# Tuning a minibinder against the Lj928 prophage protein

The target is the Lj928 prophage protein from Bacilli.

Target sequence: MNSKNNVTDNGELLNTFNENMSKRVPIQAALTRPLVEVVGKCFLLLSGSTEMVPESNESDNMIPRAVYQVRIIDKNTQLSIGTVLIIKIKNSRSIINEQQNQALLLGQEKNKVVAFDDLSHWYFNNAEGLSASNIRILDLTPQDAMKL

Starting binder sequence: SFSAEEMYRRIKEAIKRMSPKEKREYIRAMPRAPDPMDALLEWVKRQGIGDLRMSPEDALYFEVALDDGDEKEASRLLKKASQ

Here is the predicted structure of the unmutated complex.
């Protein structure tokens, strides 16, 4: 069930992310699971901050990007529950300020359950990341979210 | 070494008494840690409370236990983390 890395020449599936001949096979990229099955629909918010980044690779114009650390809180995902992810939202400032971020990281405030709109995965030059267009705080306790 | 229940109480007290300077230094370290819980547990070790490790799953359960004030569950996880 956990597919190994291959099919035959008939339909060729990739030999994974490898360091052998060609490194990556486009068929594998097309066969990846939907992101919601890998990471889940909602997350425990661990931190939130804002960084400034170029609007595009060669632009001198700098824009804000929100950076959130979250935990997978869904038990039935390919990545294990509790796994920490970083999700970034361009043209956005963090929904929590530095004082709130400190309180959250220190365990002095209850953790919020959040979801992201248009969550997507990107891969480039041996780096990968998660991006979204918006973050929403859900009206759920962490315990209730873990039951879903 | 402290019992799990005593570790819990000492961790809560240490967090409560953290100075503004210590808070800033701790938060500055967080983006460098793959899991913020690892940074907290390293700080707990430096306070002399215990040498603790948690899987990401246990870190989630511990964070939830702290949020709920569930001393029994938090202590169970601290005992597990000290083994």
């Amino acid at each position: 069930m956990n597919s190994k890395n291959n099919v035959t020449d008939n339909g060729e599936l990739l030999n994974t992310f490898n360091e052998n001949m060609s490194k990556r096979v486009p068929i594998q990229a097309a066969l990846t699971r939907p992101l919601v099955e890998v990471v889940g629909k909602c997350f425990l918010l661990l931190s939130g901050s804002t960084e400034m980044v170029p609007e595009s690779n060669e632009s001198d114009n700098m824009i804000p990007r929100a950076v959130y650390q979250v935990r997978i809180i869904d038990k039935n995902t390919q990545l294990s529950i509790g796994t920490v992810l970083i999700i970034k939202i361009k043209n956005s400032r963090s929904i929590i300020n530095e004082q709130q971020n400190q309180a959250l990281l220190l365990g002095q405030e209850k953790n919020k359950v959040v979801a992201f709109d248009d969550l997507s995965h990107w891969y480039f030059n041996n780096a990968e990341g998660l991006s979204a267009s918006n973050i929403r705080i859900l009206d759920l306790t962490p315990q209730d979210a873990m039951k879903l | 070494s402290f019992s799990a229940e005593e570790m819990y109480r000492r961790i809560k007290e240490a967090i409560k008494r953290m100075s503004p300077k210590e808070k800033r230094e701790y938060i500055r370290a967080m983006p460098r840690a793959p899991d913020p819980m690892d940074a907290l547990l390293e700080w707990v070790k430096r306070q002399g409370i215990g040498d603790l490790r948690m899987s990401p799953e246990d870190a989630l359960y511990f964070e939830v236990a702290l949020d709920d004030g569930d001393e029994k569950e938090a202590s169970r996880l601290l005992k597990k983390a000290s083994q």

All structures here, and the effect of every mutation, come from computational prediction rather than measurement.

## Step 1: P56W

The starting binder is our first baseline. Its P56, in helix 4, rests against target G82, and this step replaces it with tryptophan.

The mutation is predicted to be very harmful and is dropped. The variant has no reliable placement on the target, so there are no new contacts to read. Glycine has no side chain, which suggests that position 56 lies close to the target backbone, with little room for an indole ring.

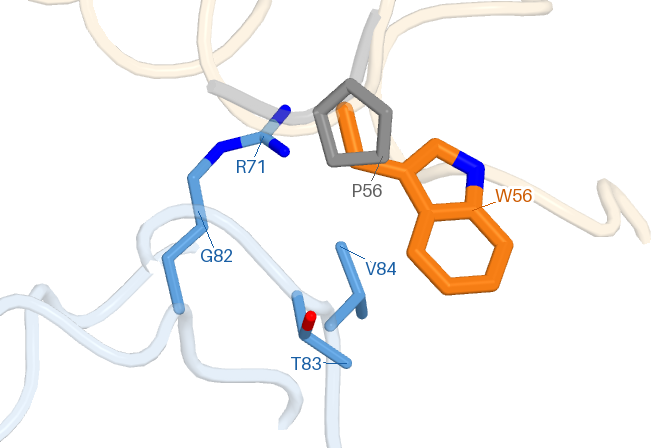
P56W overlaid on the baseline pose near target G82, T83 and V84, with the old side chain in gray, the new one in orange and target residues in blue. These views use one predicted model apiece and draw its polar contacts as dashes; the text counts only contacts that most of the models share.

## Step 2: I15M and M37Y

Binder I15, in helix 1, leans on target Q108 and hydrogen bonds to it through the backbone. It becomes methionine, while M37 in helix 3, which only grazes target R71, becomes tyrosine.

The pair comes out far behind in the prediction, and the baseline stands. No dependable complex emerges. A more flexible chain at 15 or a bulky ring at 37 could be responsible, and this step cannot separate them.

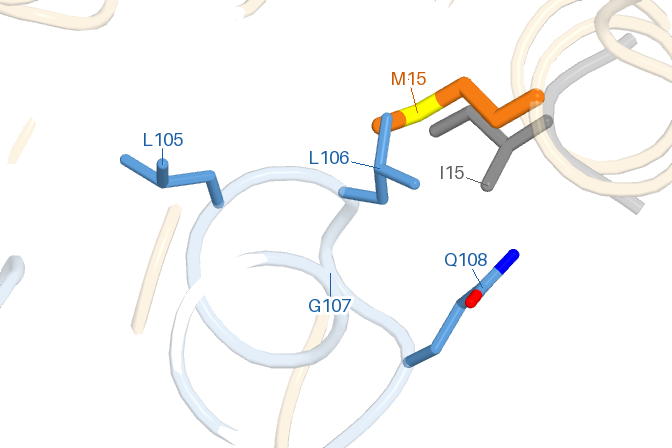
I15M beside target L105, L106, G107 and Q108.

## Step 3: M18I and P36L

The binder's loop residue M18 touches target L106, and its P36, in helix 3, sits against target L46, Q69 and L105. They become isoleucine and leucine, respectively.

Together they are predicted to do great harm, and neither is kept. The binder's position becomes uncertain even though both new residues are hydrophobic. Shape may be the issue: isoleucine branches close to the backbone, and leucine lacks proline's compact, rigid ring.

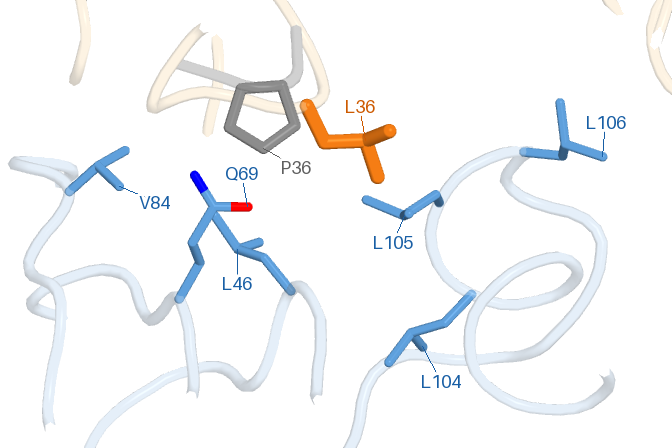
P36L overlaid on the baseline pose, with target L46, Q69, V84 and L105.

## Step 4: I27Y and P36W

Binder I27, in helix 2, contacts target Q102 and L105 and becomes tyrosine. Binder P36, next to target L46, Q69 and L105, becomes tryptophan.

This variant falls far behind in the prediction and is discarded. It finds no convincing docked arrangement. Placing large rings around target L105 plausibly crowds it. Both variants that replace P36 fare badly, but each carries another mutation, so the proline's own role remains an inference.

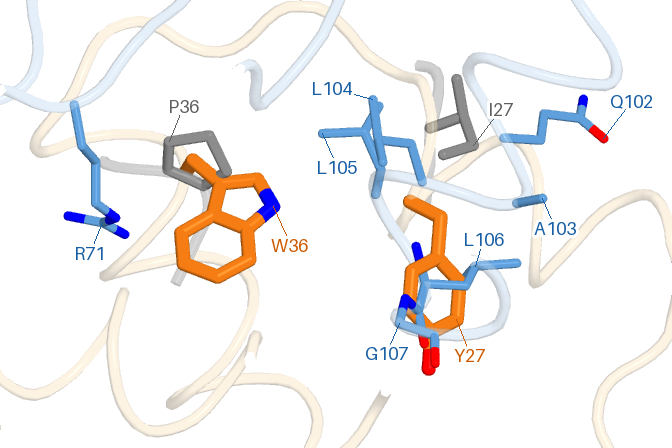
I27Y and P36W overlaid on the baseline pose, near target R71 and Q102 through G107.

## Step 5: I27E

Here binder I27 changes alone, placing a glutamate where isoleucine lies against target Q102 and L105.

The prediction marks this as harmful, so isoleucine stays. E27 hydrogen bonds to target Q102 but gives up the packing on L105. Elsewhere, binder Y26 reaches target L105, and binder D67 gains a backbone hydrogen bond to target K110. These additions apparently do not repay the cost of trading a nonpolar contact for a charge beside a leucine.

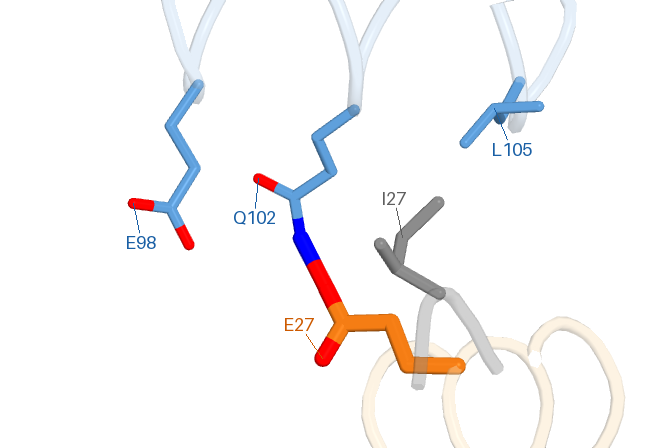
I27E with target E98, Q102 and L105.

## Step 6: I15L and D35N

Leucine replaces binder I15, the neighbor of target Q108. Asparagine replaces binder D35, a loop residue that forms a salt bridge with target R71 and touches V84.

The predicted harm is large, and the baseline is unchanged. The binder can no longer be placed with confidence. Both mutations roughly preserve size, but D35N removes the charge that pairs with the arginine. That is a reasonable suspect, although I15L may contribute.

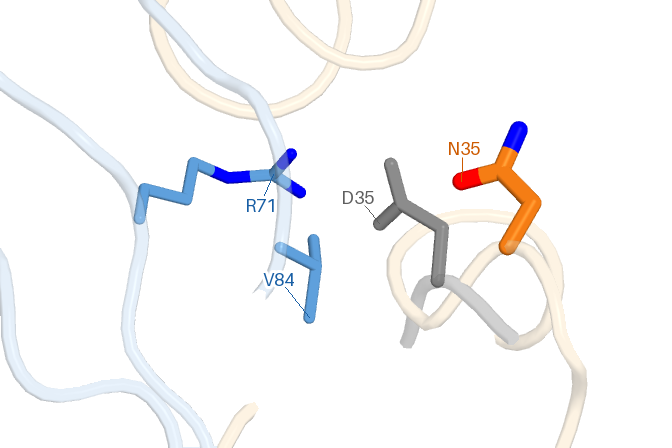
D35N overlaid on the baseline pose, next to target R71 and V84.

## Step 7: P56Y and E57M

Adjacent residues of binder helix 4 change together. P56, on target G82, becomes tyrosine, and E57, on target I81, becomes methionine.

The prediction puts this variant far behind, and it is set aside. Its docking is too uncertain to interpret. The result echoes step 1 and fits the idea that an aromatic ring is too bulky at 56, though the share due to E57M is unknown.

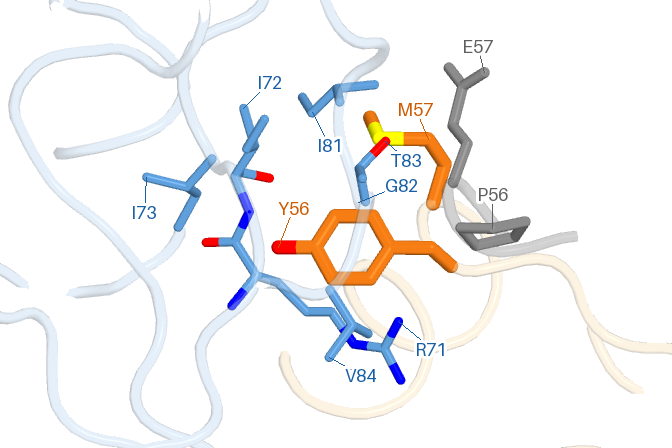
P56Y and E57M overlaid on the baseline pose, with target R71, I73, I81 and G82.

## Step 8: E63Q and D67N

In binder helix 4, E63 lies against target R71 and forms a salt bridge with it. Binder D67 contacts target K110 and N111, hydrogen bonding to the latter's backbone. Each acid becomes its matching amide.

The pair is predicted to be helpful and becomes the new baseline. Q63 leaves target R71, settles on L44 and hydrogen bonds to the backbone of L104 and L105. N67 bonds to the backbone of target L104 and E109 and touches G107 and N111. Binder K23 gains a hydrogen bond to target Q108 and binder L66 meets target G107, while binder V64 loses target Q143 and M146.

An amide can donate hydrogen bonds to backbone carbonyls, which a carboxylate cannot. That probably suits this stretch of the target, but the credit belongs to the pair.

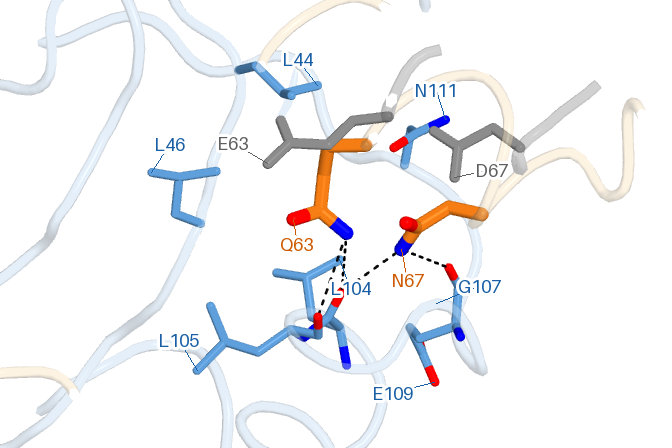
E63Q and D67N among target L44, L104, L105, G107, E109 and N111.

## Step 9: A33G

On the baseline carrying Q63 and N67, binder A33 becomes glycine. This loop residue has no consistent contact with the target.

The mutation is predicted to be harmless but offers no gain, so it is not adopted. G33 likewise makes no lasting contact, and the missing methyl group presumably matters little to the interface.

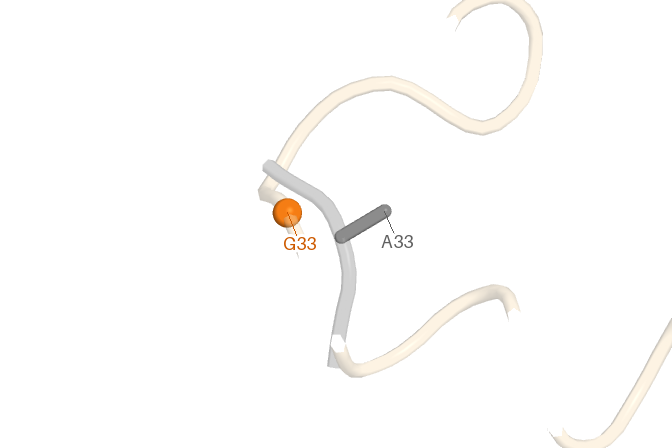
A33G, with no target residue near enough to draw.

## Step 10: M18L and R24A

Binder M18, which rests on target L106, becomes leucine. R24, in binder helix 2, only brushes target Q102 and becomes alanine.

The variant comes out about level in the prediction, leaving the baseline in place. L18 still contacts target L106, and A24 remains marginal. Leucine seems able to do methionine's hydrophobic job here, while the arginine appears dispensable.

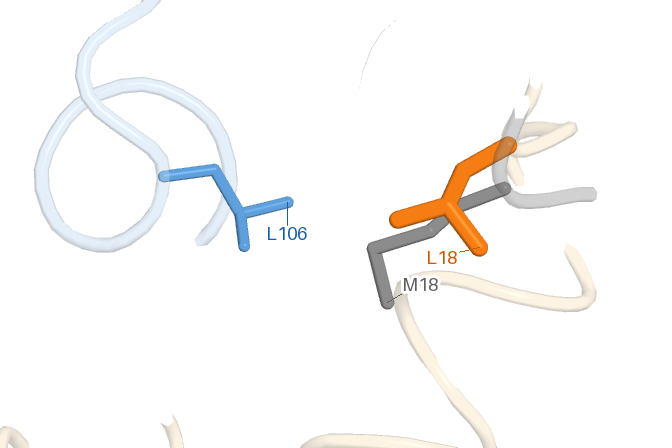
M18L beside target L106.

## Step 11: R24Q and P56A

Glutamine replaces binder R24, on the fringe of target Q102, and alanine replaces binder P56, against target G82.

These mutations are harmless in the prediction, though not carried forward. Q24 stays peripheral and A56 keeps the contact with target G82, so a small side chain seems sufficient there. The hydrogen bond from binder K23 to target Q108 disappears at no evident cost.

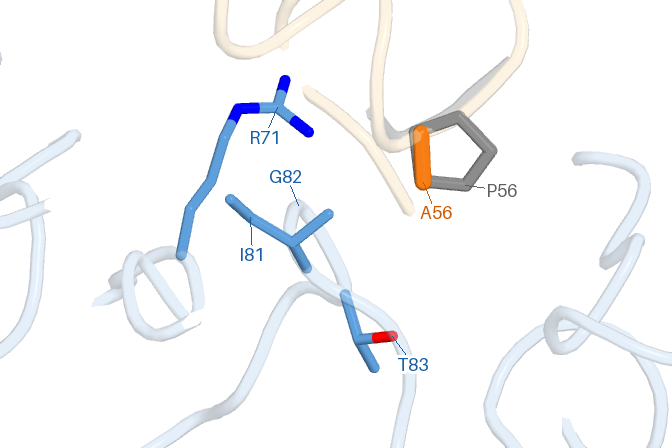
P56A near target R71, I81, G82 and T83, with the old binder overlaid on the new pose.

## Step 12: P56Q

Binder P56, the partner of target G82, now becomes glutamine with no accompanying mutation.

The prediction is essentially unchanged, and proline is retained. Q56 lies on target G82, and binder K23 again loses its bond to target Q108. A flexible chain may adapt where a rigid aromatic ring cannot. However, the aromatic variants belong to the earlier baseline, so the present one may simply be more forgiving.

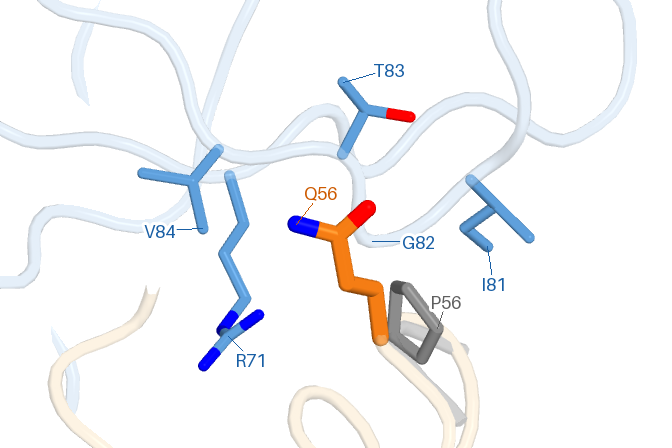
P56Q with target R71 and I81 through V84.

## Step 13: M37L and L60A

L60, in binder helix 4, nestles among target L44, R71, I73, I81 and G82. It becomes alanine, while binder M37, at the edge of target R71, becomes leucine.

The combination comes out behind in the prediction and is rejected. L37 is as marginal as the methionine, whereas A60 only skims target R71, G82 and M146. Emptying a largely hydrophobic pocket is the likelier cause, although L60A is not tested alone.

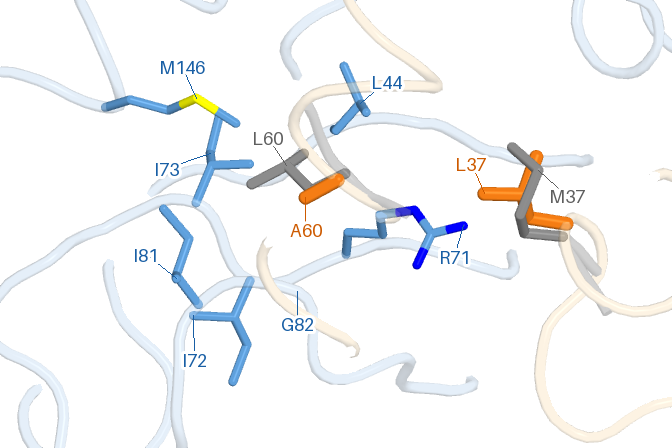
L60A and M37L with target L44, R71, I73, I81, G82 and M146.

## Step 14: D35Y

Binder D35, which pairs with target R71 and touches V84, is changed to tyrosine.

A large loss is predicted, so aspartate remains. Y35 has only glancing contact with either residue, and the salt bridge is gone. Binder Q63 now hydrogen bonds to target R71 and abandons the backbone of L104 and L105. Removing the arginine's charged partner thus seems to disturb neighboring interactions as well.

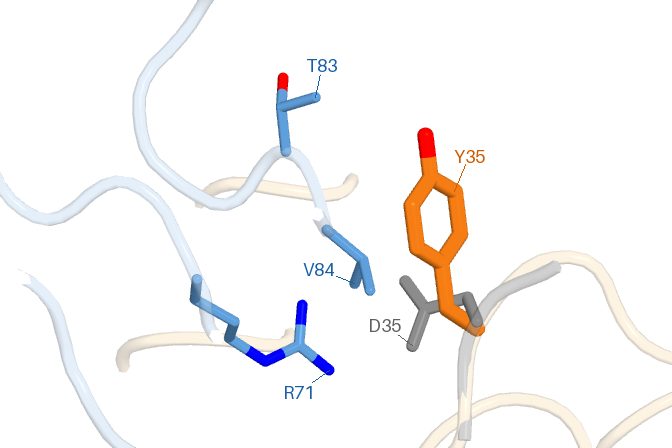
D35Y near target R71, T83 and V84.

## Step 15: I15F and D68N

In this baseline, binder I15 touches target L106 and Q108, and D68, in binder helix 4, hydrogen bonds to target N111 and Q143. They become phenylalanine and asparagine.

The pair is predicted to be harmless, and the baseline holds. F15 keeps only target L106, and N68 just grazes target K110 and Q143. Binder K23 loses its bond to target Q108, and binder Q63 comes off target L44. The contacts do not explain why these losses cost so little.

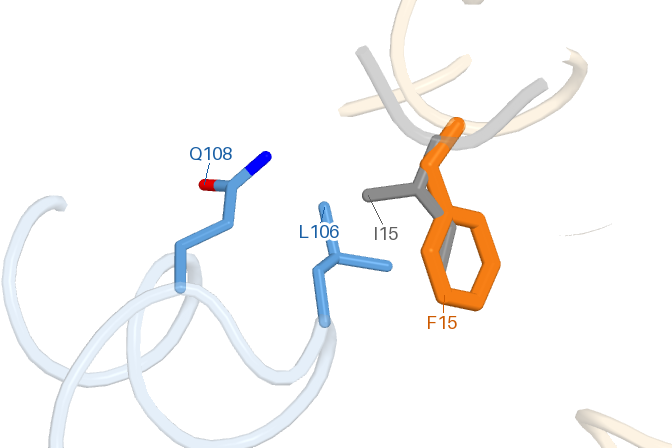
I15F beside target L106 and Q108.

## Step 16: D35W

Tryptophan takes the place of binder D35, the loop residue salt-bridged to target R71 and resting on V84.

In the prediction it trails the baseline by a wide margin and is dropped. W35 keeps the contact with target V84 but cannot form the salt bridge. Binder Q63 loses its packing on target L44 and its bond to the L105 backbone. Bulk may contribute, but loss of negative charge is what the asparagine, tyrosine and tryptophan variants share.

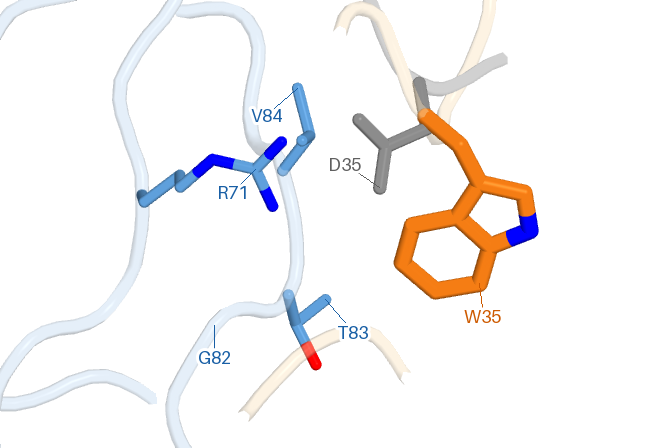
D35W with target R71, G82, T83 and V84.

## Step 17: R24Q

Binder R24, which scarcely reaches target Q102, becomes glutamine, this time alone.

The mutation is predicted to be neutral and is not kept. Q24 makes the same faint contact. Together with steps 10 and 11, this suggests that position 24 contributes little to the interface.

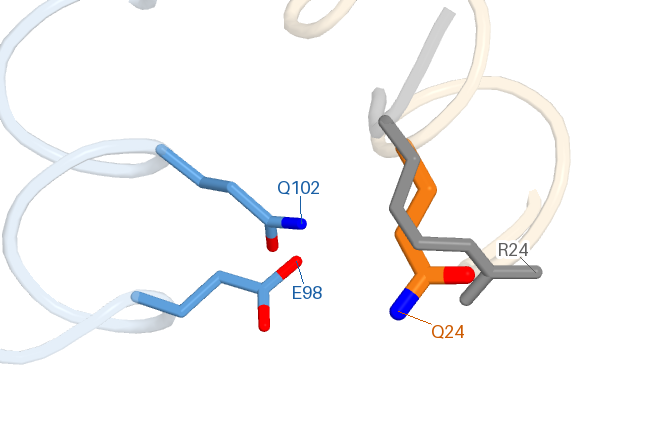
R24Q near target E98 and Q102.

## Step 18: I15S and M18V

Binder I15 and M18 both cover target L106, with I15 also touching target Q108. They become serine and valine, respectively.

The pair is predicted to be harmful, so the baseline stays. S15 still touches target L106 and makes a backbone hydrogen bond to Q108, but V18 leaves L106 and merely brushes Q102. Binder K23 loses target L106 and Q108, and binder I27 loses target Q102. Meanwhile, binder M30, A33 and L40 gain contacts with target N101, Q69 and L105, respectively. The shorter side chains probably cover L106 less well and let the binder shift.

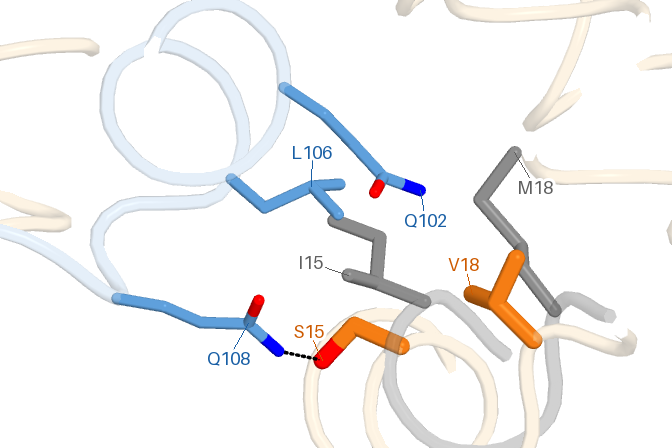
I15S and M18V with target Q102, L106 and Q108.

## Step 19: P31Q

P31, in binder helix 2, has no persistent contact with the target. It is replaced by glutamine.

This variant comes out ahead in the prediction and becomes the baseline. Q31 lies against target S47 and L105, hydrogen bonds to N101 and makes a backbone hydrogen bond to Q69. Binder I27 also gains target L106. In exchange, binder K23 loses its bond to target Q108, and binder Q63 its bonds to the target L104 and L105 backbone. Glutamine's reach and polar tip probably engage an underused patch, and removing proline may let the backbone adjust.

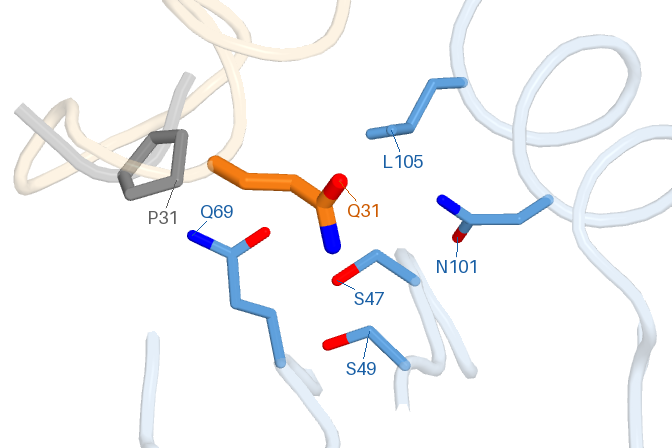
P31Q among target S47, S49, Q69, N101 and L105.

## What this target wants from a binder

The best design carries P31Q, E63Q and D67N. It comes out far ahead of the start in the prediction, with a confidently modelled interface.

Final binder sequence: SFSAEEMYRRIKEAIKRMSPKEKREYIRAMQRAPDPMDALLEWVKRQGIGDLRMSPEDALYFQVALNDGDEKEASRLLKKASQ

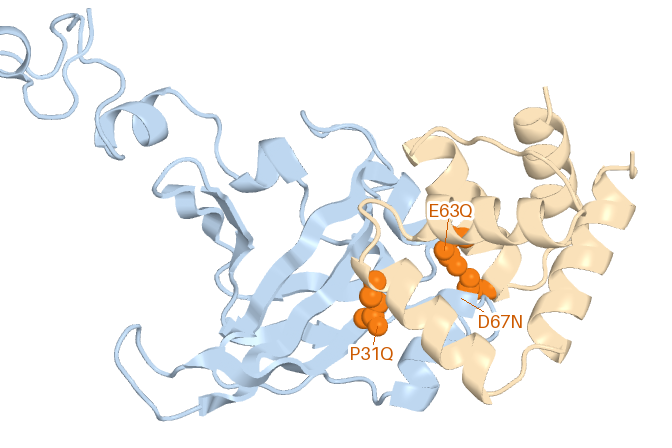
The whole final complex, with the target in pale blue, the binder in pale orange and the side chains from P31Q, E63Q and D67N as orange spheres.

The predictions favor hydrophobic cover over two target regions. Around target L105 and L106, binder I15, M18, Y26, I27, M30 and the compact P36 supply it, with phenylalanine at 15 and leucine at 18 tolerated in the pairs tested. In the pocket formed by target L44, I73 and I81, a leucine-sized side chain at binder position 60 appears preferable to alanine.

The favored polar residues match their partners. Binder position 35 calls for aspartate opposite target R71, while glutamine at 31 reaches target S47 and N101. Amides at binder 63 and 67 are jointly preferred over acids: in the final model, Q63 rests on target L44 and L46, and N67 bonds to the target backbone at L104 and E109. Binder positions 24 and 33 accept the substitutions tried, and 56 accepts alanine or glutamine.

The predictions argue against removing the charge at binder 35, introducing an acid at 27 or placing an aromatic ring at 56. On the less direct evidence of paired mutations, they also disfavor enlarging P36 and shortening the hydrophobic side chains at 15, 18 and 60.